# Side chains at the interface of a nanobody and an EthD domain

The target is a bacterial EthD domain-containing protein, or possibly one domain of it: MMVKLVAIYRKPEDIDAFDKHYFEVHGPLAEKMPGLIKMEVSKIYGTPMGESDLHLMAEMYFESKEALTEALSSSEGRAAGKDLRGFAGPIVSMHFAEVV

The starting binder is a nanobody (VHH): ELQLVESGGGLVQAGGSLTVSCAASGDVSFIIVMGWSRQAPGKERELVAEIVSEDSIDYADTVKGRFTISRDNAKNTLYLQMNSLKPEDTAMYYCAADLFDFGRIGTHWGQGTQVTVSG

The two are predicted to dock like this:
Amino acid sequence: MMVKLVAIYRKPEDIDAFDKHYFEVHGPLAEKMPGLIKMEVSKIYGTPMGESDLHLMAEMYFESKEALTEALSSSEGRAAGKDLRGFAGPIVSMHFAEVV
Amino acid sequence: ELQLVESGGGLVQAGGSLTVSCAASGDVSFIIVMGWSRQAPGKERELVAEIVSEDSIDYADTVKGRFTISRDNAKNTLYLQMNSLKPEDTAMYYCAADLFDFGRIGTHWGQGTQVTVSG
């Protein structure tokens, strides 16, 4: 059963600096995780009621819960996690989701 | 739930060596970073060392060259080898792990182990 690791980011203080680091450094690190099927990155542009306090959402697909756990515990997953803590720790939330 | 249990603290003379260890159990799969912090009486807790991998280690300036952090992933155990100890190293030493907690990155702390350097 396919699953996703979902990272959701609140608006950072410096959006240009955030985007530069994300796409030049963090994204490439996350793409190295073993078992990653695909990664979809979306910029959040609003809500039905107006602006959103969120900026970006990344969805990382894996074939199973076990594959996702192995990816996060790998050296590649830990390197991505450390980078995440450094540039986005206060603003990121991480979620596991099952594709139904 | 993640549990961190420190051991190996004690009384040691200045110039001596001591190794403290931290056993991690429970939800260890999502640990991103492990490290050691210390708190001396009347002072704020300060980072001593942290480790992601053998190639990604950071030390506080006050301990560089004297302390070595290492991690045995098979045993889920963190070590701090402390050499050339000084009275200023006297503190409660805490194991810490950063991991995802309730969808956010949070720090989990152990109970601490006391290191006392005399002389």
């Amino acid at each position: 059963m396919m699953v996703k690791l979902v990272a959701i980011y609140r608006k950072p203080e410096d959006i240009d600096a955030f985007d530069k680091h994300y796409f030049e450094v963090h994204g490439p690190l996350a793409e190295k995780m073993p078992g990653l099927i695909k990664m979809e990155v979306s910029k959040i542009y609003g809500t039905p009621m107006g602006e959103s306090d969120l900026h970006l959402m990344a969805e990382m697909y894996f074939e199973s819960k076990e594959a996702l756990t192995e990816a996060l515990s790998s050296s590649e997953g830990r390197a991505a996690g450390k980078d995440l803590r450094g540039f986005a720790g206060p603003i990121v939330s991480m979620h596991f989701a099952e594709v139904v | 739930e993640l549990q961190l249990v420190e051991s190996g603290g004690g009384l040691v003379q200045a110039g001596g060596s001591l190794t403290v260890s931290c056993a991690a159990s429970g939800d260890v799969s999502f640990i991103i970073v492990m490290g050691w912090s210390r708190q001396a009486p009347g002072k704020e807790r300060e980072l001593v060392a942290e480790i992601v991998s053998e190639d990604s280690i950071d030390y506080a300036d006050t301990v560089k060259g004297r302390f070595t952090i290492s991690r045995d992933n098979a045993k889920n155990t963190l070590y701090l080898q402390m050499n050339s100890l000084k009275p200023e190293d006297t503190a409660m030493y805490y194991c810490a792990a950063d991991l995802f907690d309730f969808g956010r990155i949070g720090t989990h702390w152990g109970q601490g182990t006391q290191v006392t350097v005399s002389g």

The site on the target combines a helical stretch, including T69, L72, R78, G81, K82, L84 and R85, with the loop residue G89 and the strand residues R10, V92, S93, M94 and F96. Numbering is sequential along each chain and follows no antibody scheme.

The structures and binding effects described here may be plausible, but all are computed and none is measured. Each mutant is made from the running best and compared with it.

## 1. F100Y

Problem: What happens when F100Y adds a hydroxyl to a ring in the binder's CDR3?

Solution: The modelled interface improves, and F100Y is carried forward. F100 lies against the target's L84 and M94, whereas Y100 keeps only M94. The hydroxyl may suit a partly exposed position, but the contacts do not explain the gain.

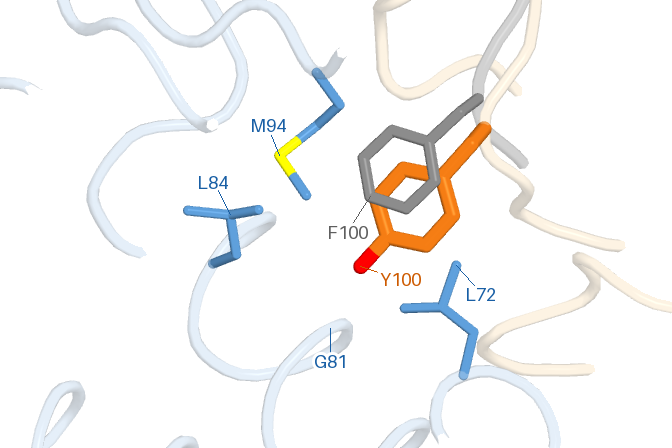
F100Y is shown with the old side chain in gray, the new one in orange and target residues L72, G81, L84 and M94 in blue. Only one of the repeated predictions is pictured each time, with dashes for its possible hydrogen bonds; only those that persist from model to model count as bonds in the text.

## 2. V52T

Problem: V52T exchanges a methyl for a hydroxyl in CDR2. How does this mutant fare?

Solution: It is predicted to bind far worse. V52 rests against the target's R78 and K82 and forms a backbone hydrogen bond to R78, while the mutant has no reliable placement. Threonine has nearly the shape of valine, so the likely problem is polarity beside the hydrocarbon stems of those target side chains.

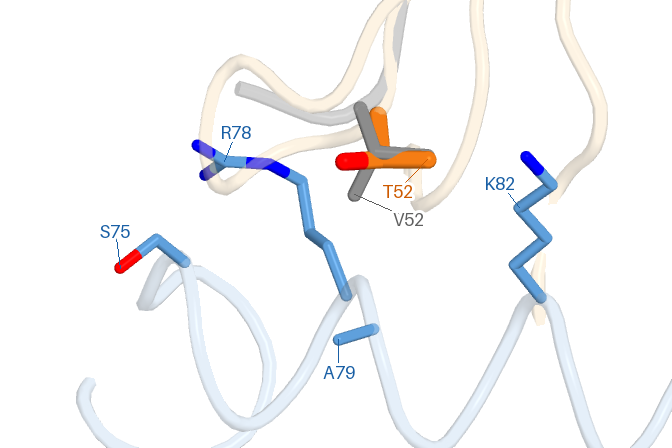
V52T is laid onto the earlier design's pose, beside target residues R78 and K82.

## 3. S29I and Y100M

Problem: What follows from combining S29I in CDR1 with Y100M in CDR3?

Solution: The predicted effect is strongly negative. In the running best, S29 only grazes the target's T69 and S73, and Y100 meets M94. With both replaced, the binding arrangement becomes uncertain. Losing the ring is a plausible cause, although neither substitution is tested alone.

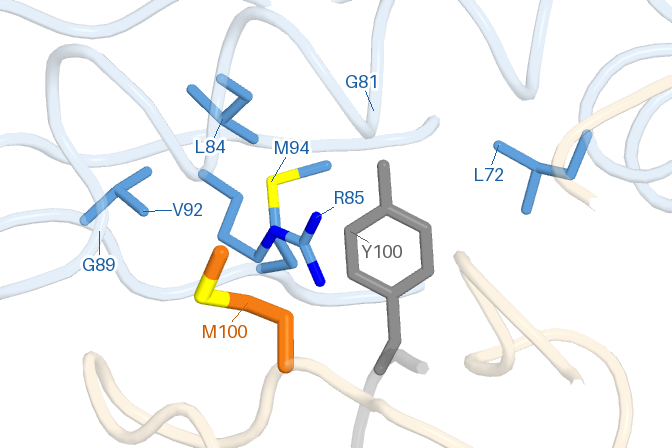
Y100M appears with target residues including L84, V92 and M94.

## 4. F30R

Problem: How does the design respond to a positive charge in CDR1, introduced by F30R?

Solution: The modelled interface deteriorates sharply. F30 covers a largely nonpolar target patch of T69, L72 and F96, and the arginine mutant finds no convincing fit. That patch probably cannot compensate a charged group for the water it would have to shed.

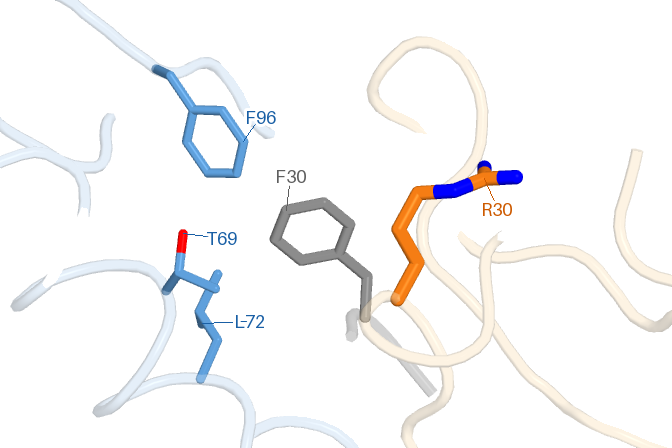
F30R is drawn with target residues T69, L72 and F96.

## 5. Y100T

Problem: Y100T keeps a hydroxyl at this CDR3 position on a smaller side chain. What is the result?

Solution: The mutant is predicted to bind much more weakly. Y100 sits against the target's M94, but with threonine the complex is no longer well defined. Phenylalanine and tyrosine both support an interface while the threonine and methionine mutants do not, which suggests that the ring matters.

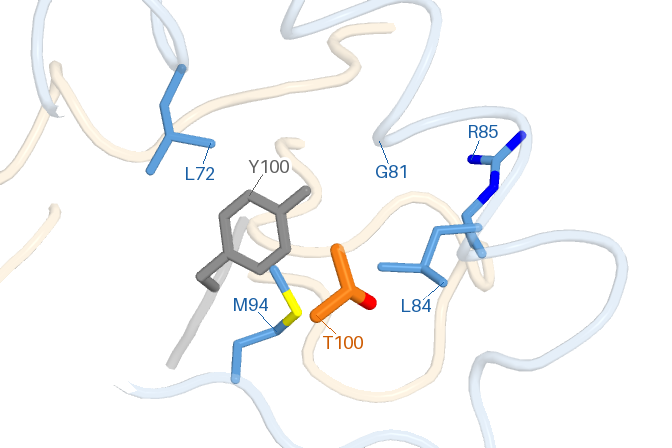
Y100T is overlaid on the earlier design's pose, near target residues L84 and M94.

## 6. V52Y

Problem: What does an aromatic ring in CDR2, supplied by V52Y, do?

Solution: Predicted binding is far worse. The fit of V52 against the target's R78 and K82 gives way to an uncertain orientation. Tyrosine is probably too bulky, and together with V52T this points to a need for a side chain both small and nonpolar.

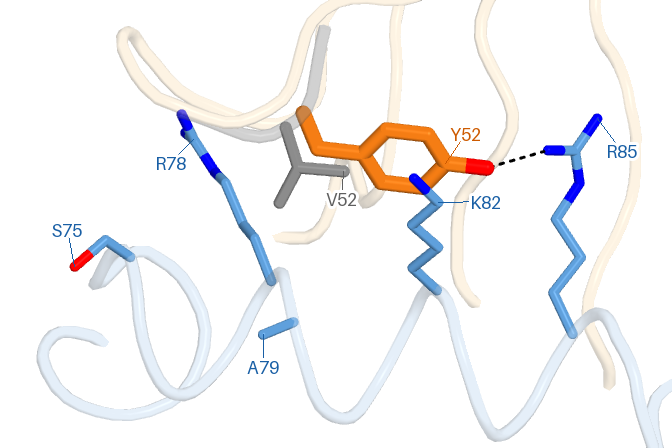
V52Y is shown among target residues S75, R78, A79, K82 and R85.

## 7. I32F and S56D

Problem: I32F enlarges a CDR1 side chain, and S56D adds an acid to CDR2. How does the pair perform?

Solution: The mutant is predicted to bind more tightly and becomes the running best. F32 retains the contacts of I32 with the target's R78, G81 and K82 and also reaches R85. Where S56 only brushes K82, D56 forms a salt bridge with it. Meanwhile, the binder's D98 stops lying against R85.

Glycine leaves room on a helix surface for a flat ring, and an acid complements lysine, so either substitution or both could account for the gain.

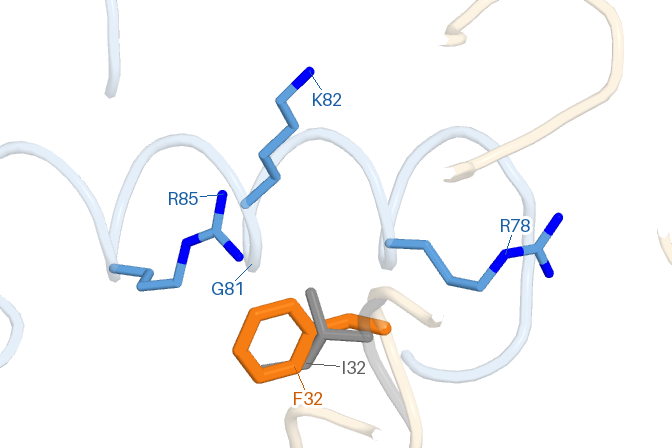
I32F appears beside target residues R78, G81, K82 and R85.

## 8. E50D

Problem: E50D shortens a CDR2 side chain while keeping its charge. Does it matter?

Solution: Yes, the predicted effect is negative. E50 forms a salt bridge with the target's R85, whereas D50 pairs with K82. Since the binder's D56 and D58 already engage K82, the shorter acid seems to trade a useful pairing for a redundant one.

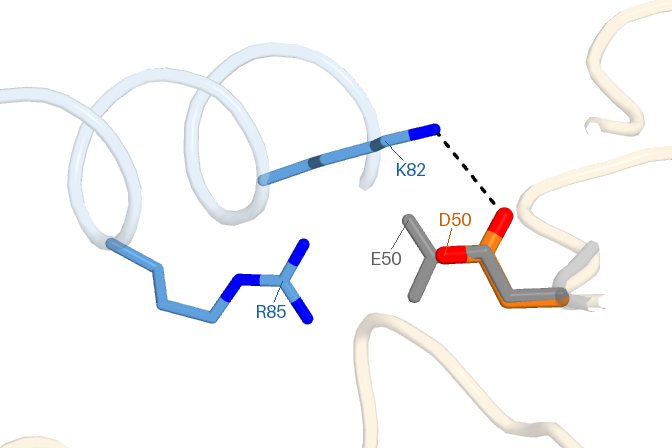
E50D is drawn with target residues K82 and R85.

## 9. I105F

Problem: What comes of replacing a branched CDR3 side chain with a ring, as in I105F?

Solution: The modelled interface deteriorates. I105 nestles against the target's L84, R85 and V92, and F105 keeps these neighbours while adding G89. The contacts alone do not explain the decline, though the rigid ring may fit less comfortably.

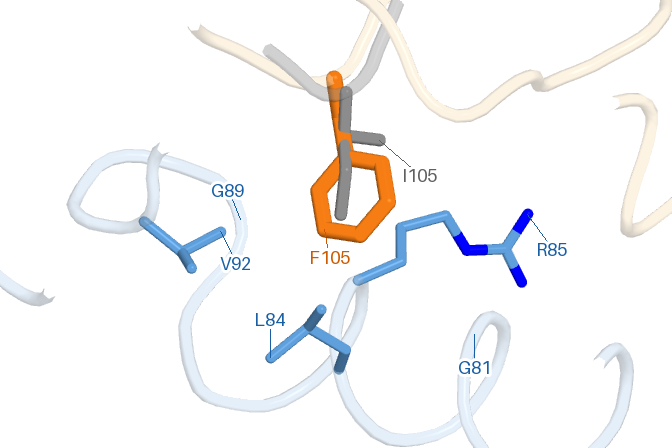
I105F is shown with target residues L84, R85, G89 and V92.

## 10. I31Y and F32D

Problem: How do the adjacent CDR1 substitutions I31Y and F32D affect the design?

Solution: Much weaker binding is predicted. Beforehand, I31 merely skims the target's R78, while F32 spans R78, G81, K82 and R85. Afterwards, the binder cannot be placed reliably. An acid might seem suited to these basic neighbours, but it probably cannot replace the ring's broad nonpolar face. I31Y may also contribute.

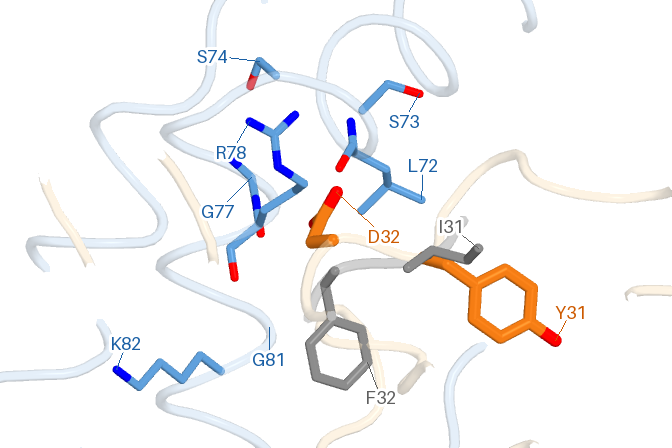
F32D and I31Y are laid onto the earlier design's pose, with target residues including R78, G81 and K82.

## 11. F30L and I31T

Problem: F30L and I31T make two CDR1 side chains smaller. What is the outcome?

Solution: This mutant is predicted to bind worse. L30 loses the hold that F30 has on the target's T69, L72 and F96, while T31, like I31, only grazes R78. Leucine's shorter reach is the likelier cause, though the substitutions are not separated.

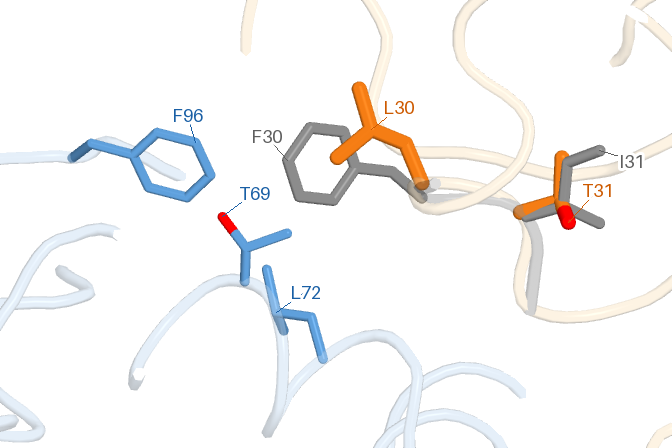
F30L and I31T appear with target residues T69, L72 and F96.

## 12. F30K

Problem: What happens when F30K puts a flexible, charged side chain in CDR1?

Solution: The predicted effect is large and negative. K30 makes no lasting contact with the target, giving up T69, L72 and F96. A new salt bridge between the binder's E50 and the target's K82 does not compensate. Taken together, the arginine, leucine and lysine mutants suggest that this patch favors a large aromatic partner.

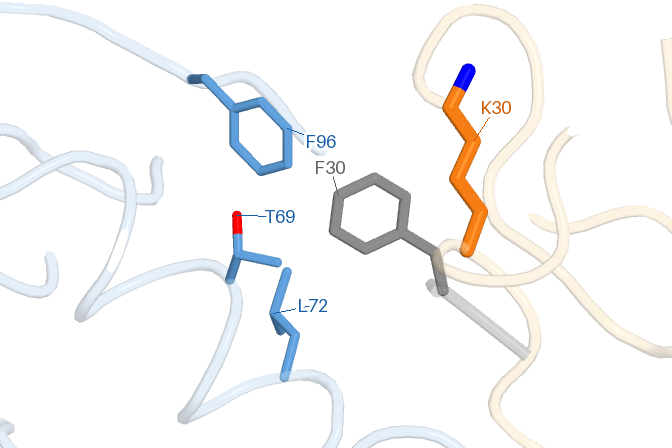
F30K is shown beside target residues T69, L72 and F96.

## 13. D56W and D58W

Problem: D56W and D58W exchange two CDR2 acids for large rings. How does the design respond?

Solution: It is predicted to bind more weakly. Each aspartate loses its salt bridge with the target's K82. W56 leans on that lysine instead, W58 finds no stable partner, and the binder's D98 again lies against R85. Charge pairing appears more useful here than added bulk.

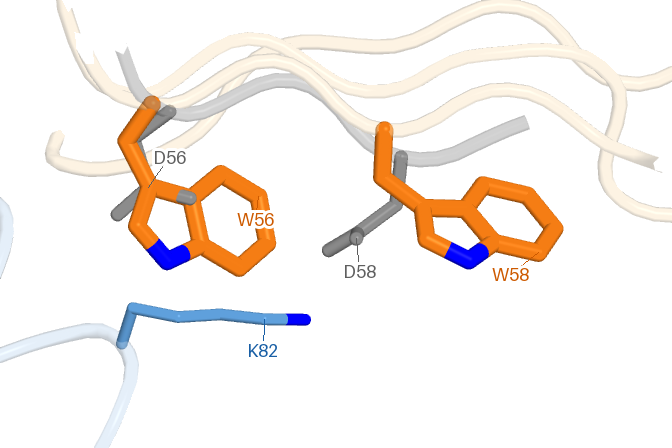
D56W and D58W are drawn with target residue K82.

## 14. G103M

Problem: What is the effect of giving a CDR3 glycine a long side chain through G103M?

Solution: The modelled interface deteriorates. M103 preserves the hydrogen bond between the binder's backbone and that of the target's M94, and it adds contact with H95. No lost contact accounts for the result, but the loop may prefer a conformation that glycine adopts more easily.

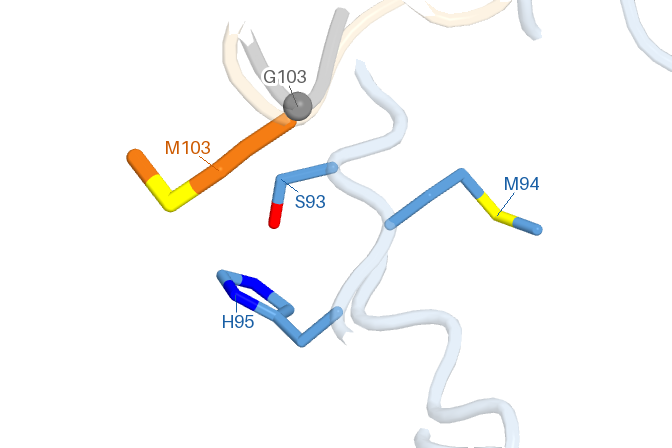
G103M appears alongside target residues S93, M94 and H95.

## 15. I31F and V52K

Problem: How does a mutant carrying I31F in CDR1 and V52K in CDR2 fare?

Solution: It is predicted to bind far worse. In the running best, I31 has only a glancing contact with the target's R78, while V52 fits against R78 and K82. The mutant has no dependable binding mode. A long, positive side chain beside basic residues is the likely cause, consistent with the other V52 mutants, but I31F cannot be excluded.

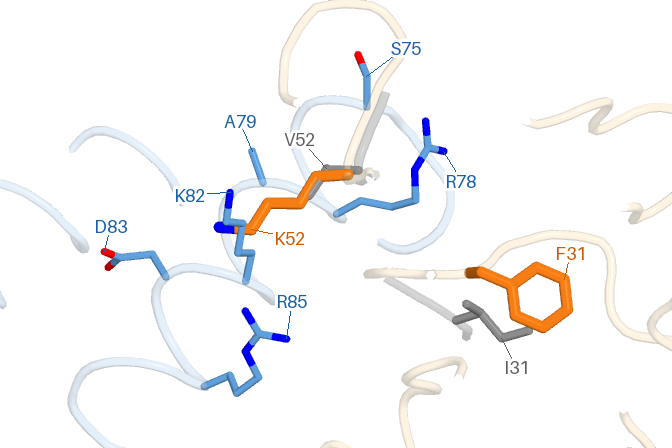
V52K and I31F are overlaid on the earlier design's pose, with target residues including R78, K82 and R85.

## 16. D101E

Problem: D101E lengthens a CDR3 acid by one methylene group. What follows?

Solution: The mutant is predicted to bind better and becomes the running best. Neither D101 nor E101 touches the target consistently, so the contacts leave this gain unexplained. An indirect influence on loop shape or electrostatics is possible.

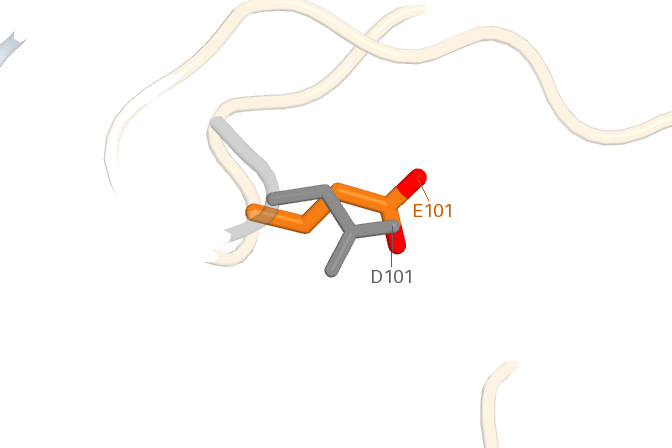
D101E is shown with no target residue close enough to be drawn.

## 17. F32Q and D58I

Problem: F32Q makes a CDR1 position polar, and D58I makes a CDR2 position nonpolar. What is their joint effect?

Solution: The modelled interface deteriorates severely. The mutant lacks both the ring that covers the target's R78, G81, K82 and R85 and an acid that pairs with K82, and its placement becomes uncertain. Either loss could be responsible.

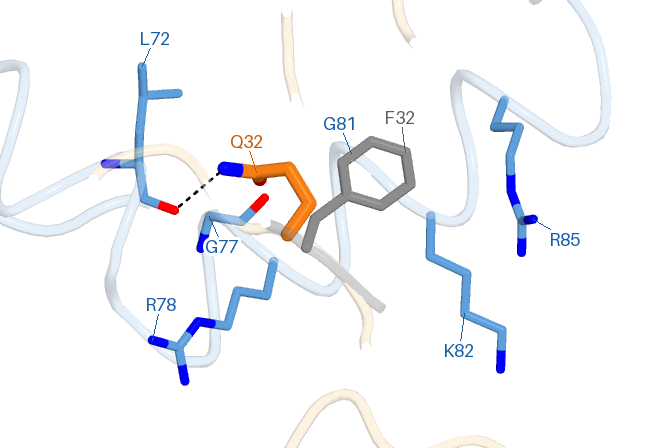
F32Q is drawn among target residues including R78, G81, K82 and R85.

## 18. G103V

Problem: What does a short, branched side chain in CDR3, introduced by G103V, do?

Solution: The predicted effect is strongly negative. V103 touches the target's S93 and H95, but the backbone hydrogen bond with M94 disappears. Branching near the backbone may hold the loop away from the strand, which would explain why valine costs more than methionine.

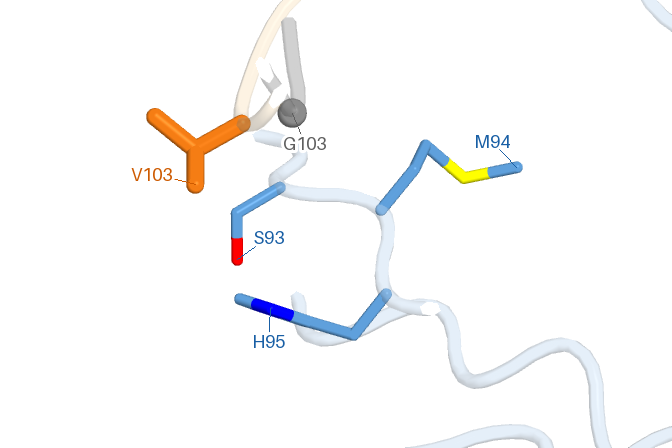
G103V appears with target residues S93, M94 and H95.

## The final design

The overall best is mutant 16, which carries I32F, S56D, F100Y and D101E: ELQLVESGGGLVQAGGSLTVSCAASGDVSFIFVMGWSRQAPGKERELVAEIVSEDDIDYADTVKGRFTISRDNAKNTLYLQMNSLKPEDTAMYYCAADLYEFGRIGTHWGQGTQVTVSG

It is predicted to bind far better than the starting design, and its interface is modelled with confidence.

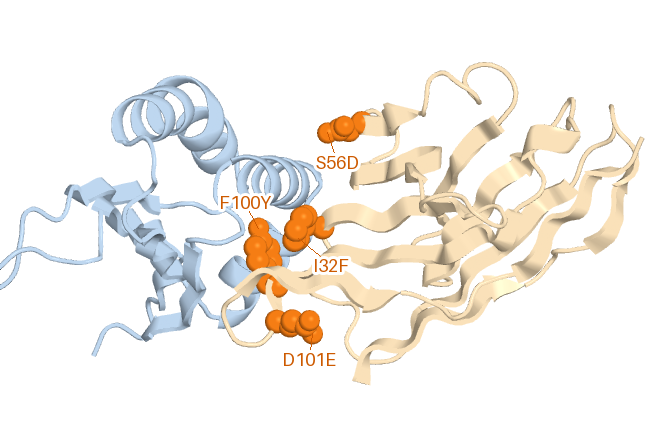
The whole final complex shows the target in pale blue, the binder in pale orange and the side chains that differ from the start as orange spheres.

## What this target wants from a binder

The predictions favor aromatic rings at binder positions 30, 32 and 100: F30 against the target's L72 and F96, F32 across the helix from R78 to R85, and Y100 against M94. They favor a small nonpolar valine at position 52, isoleucine over phenylalanine at 105, and glycine at 103, where the backbone pairs with the target's strand.

Around this core, they favor acids, with the binder's E50 and D98 facing the target's R85, and D56 and D58 facing K82. The binder's R71 and R104 remain near like charges on the target, R78 and R10 respectively, but no mutant tests whether that matters.

The predictions argue against replacing the rings with charged or smaller side chains, adding polarity or bulk at position 52, shortening E50, removing the acids at 56 and 58 together, or adding a side chain at 103. Although this site is rich in basic residues, it appears to need close nonpolar contact with their stems as well as acids at their tips.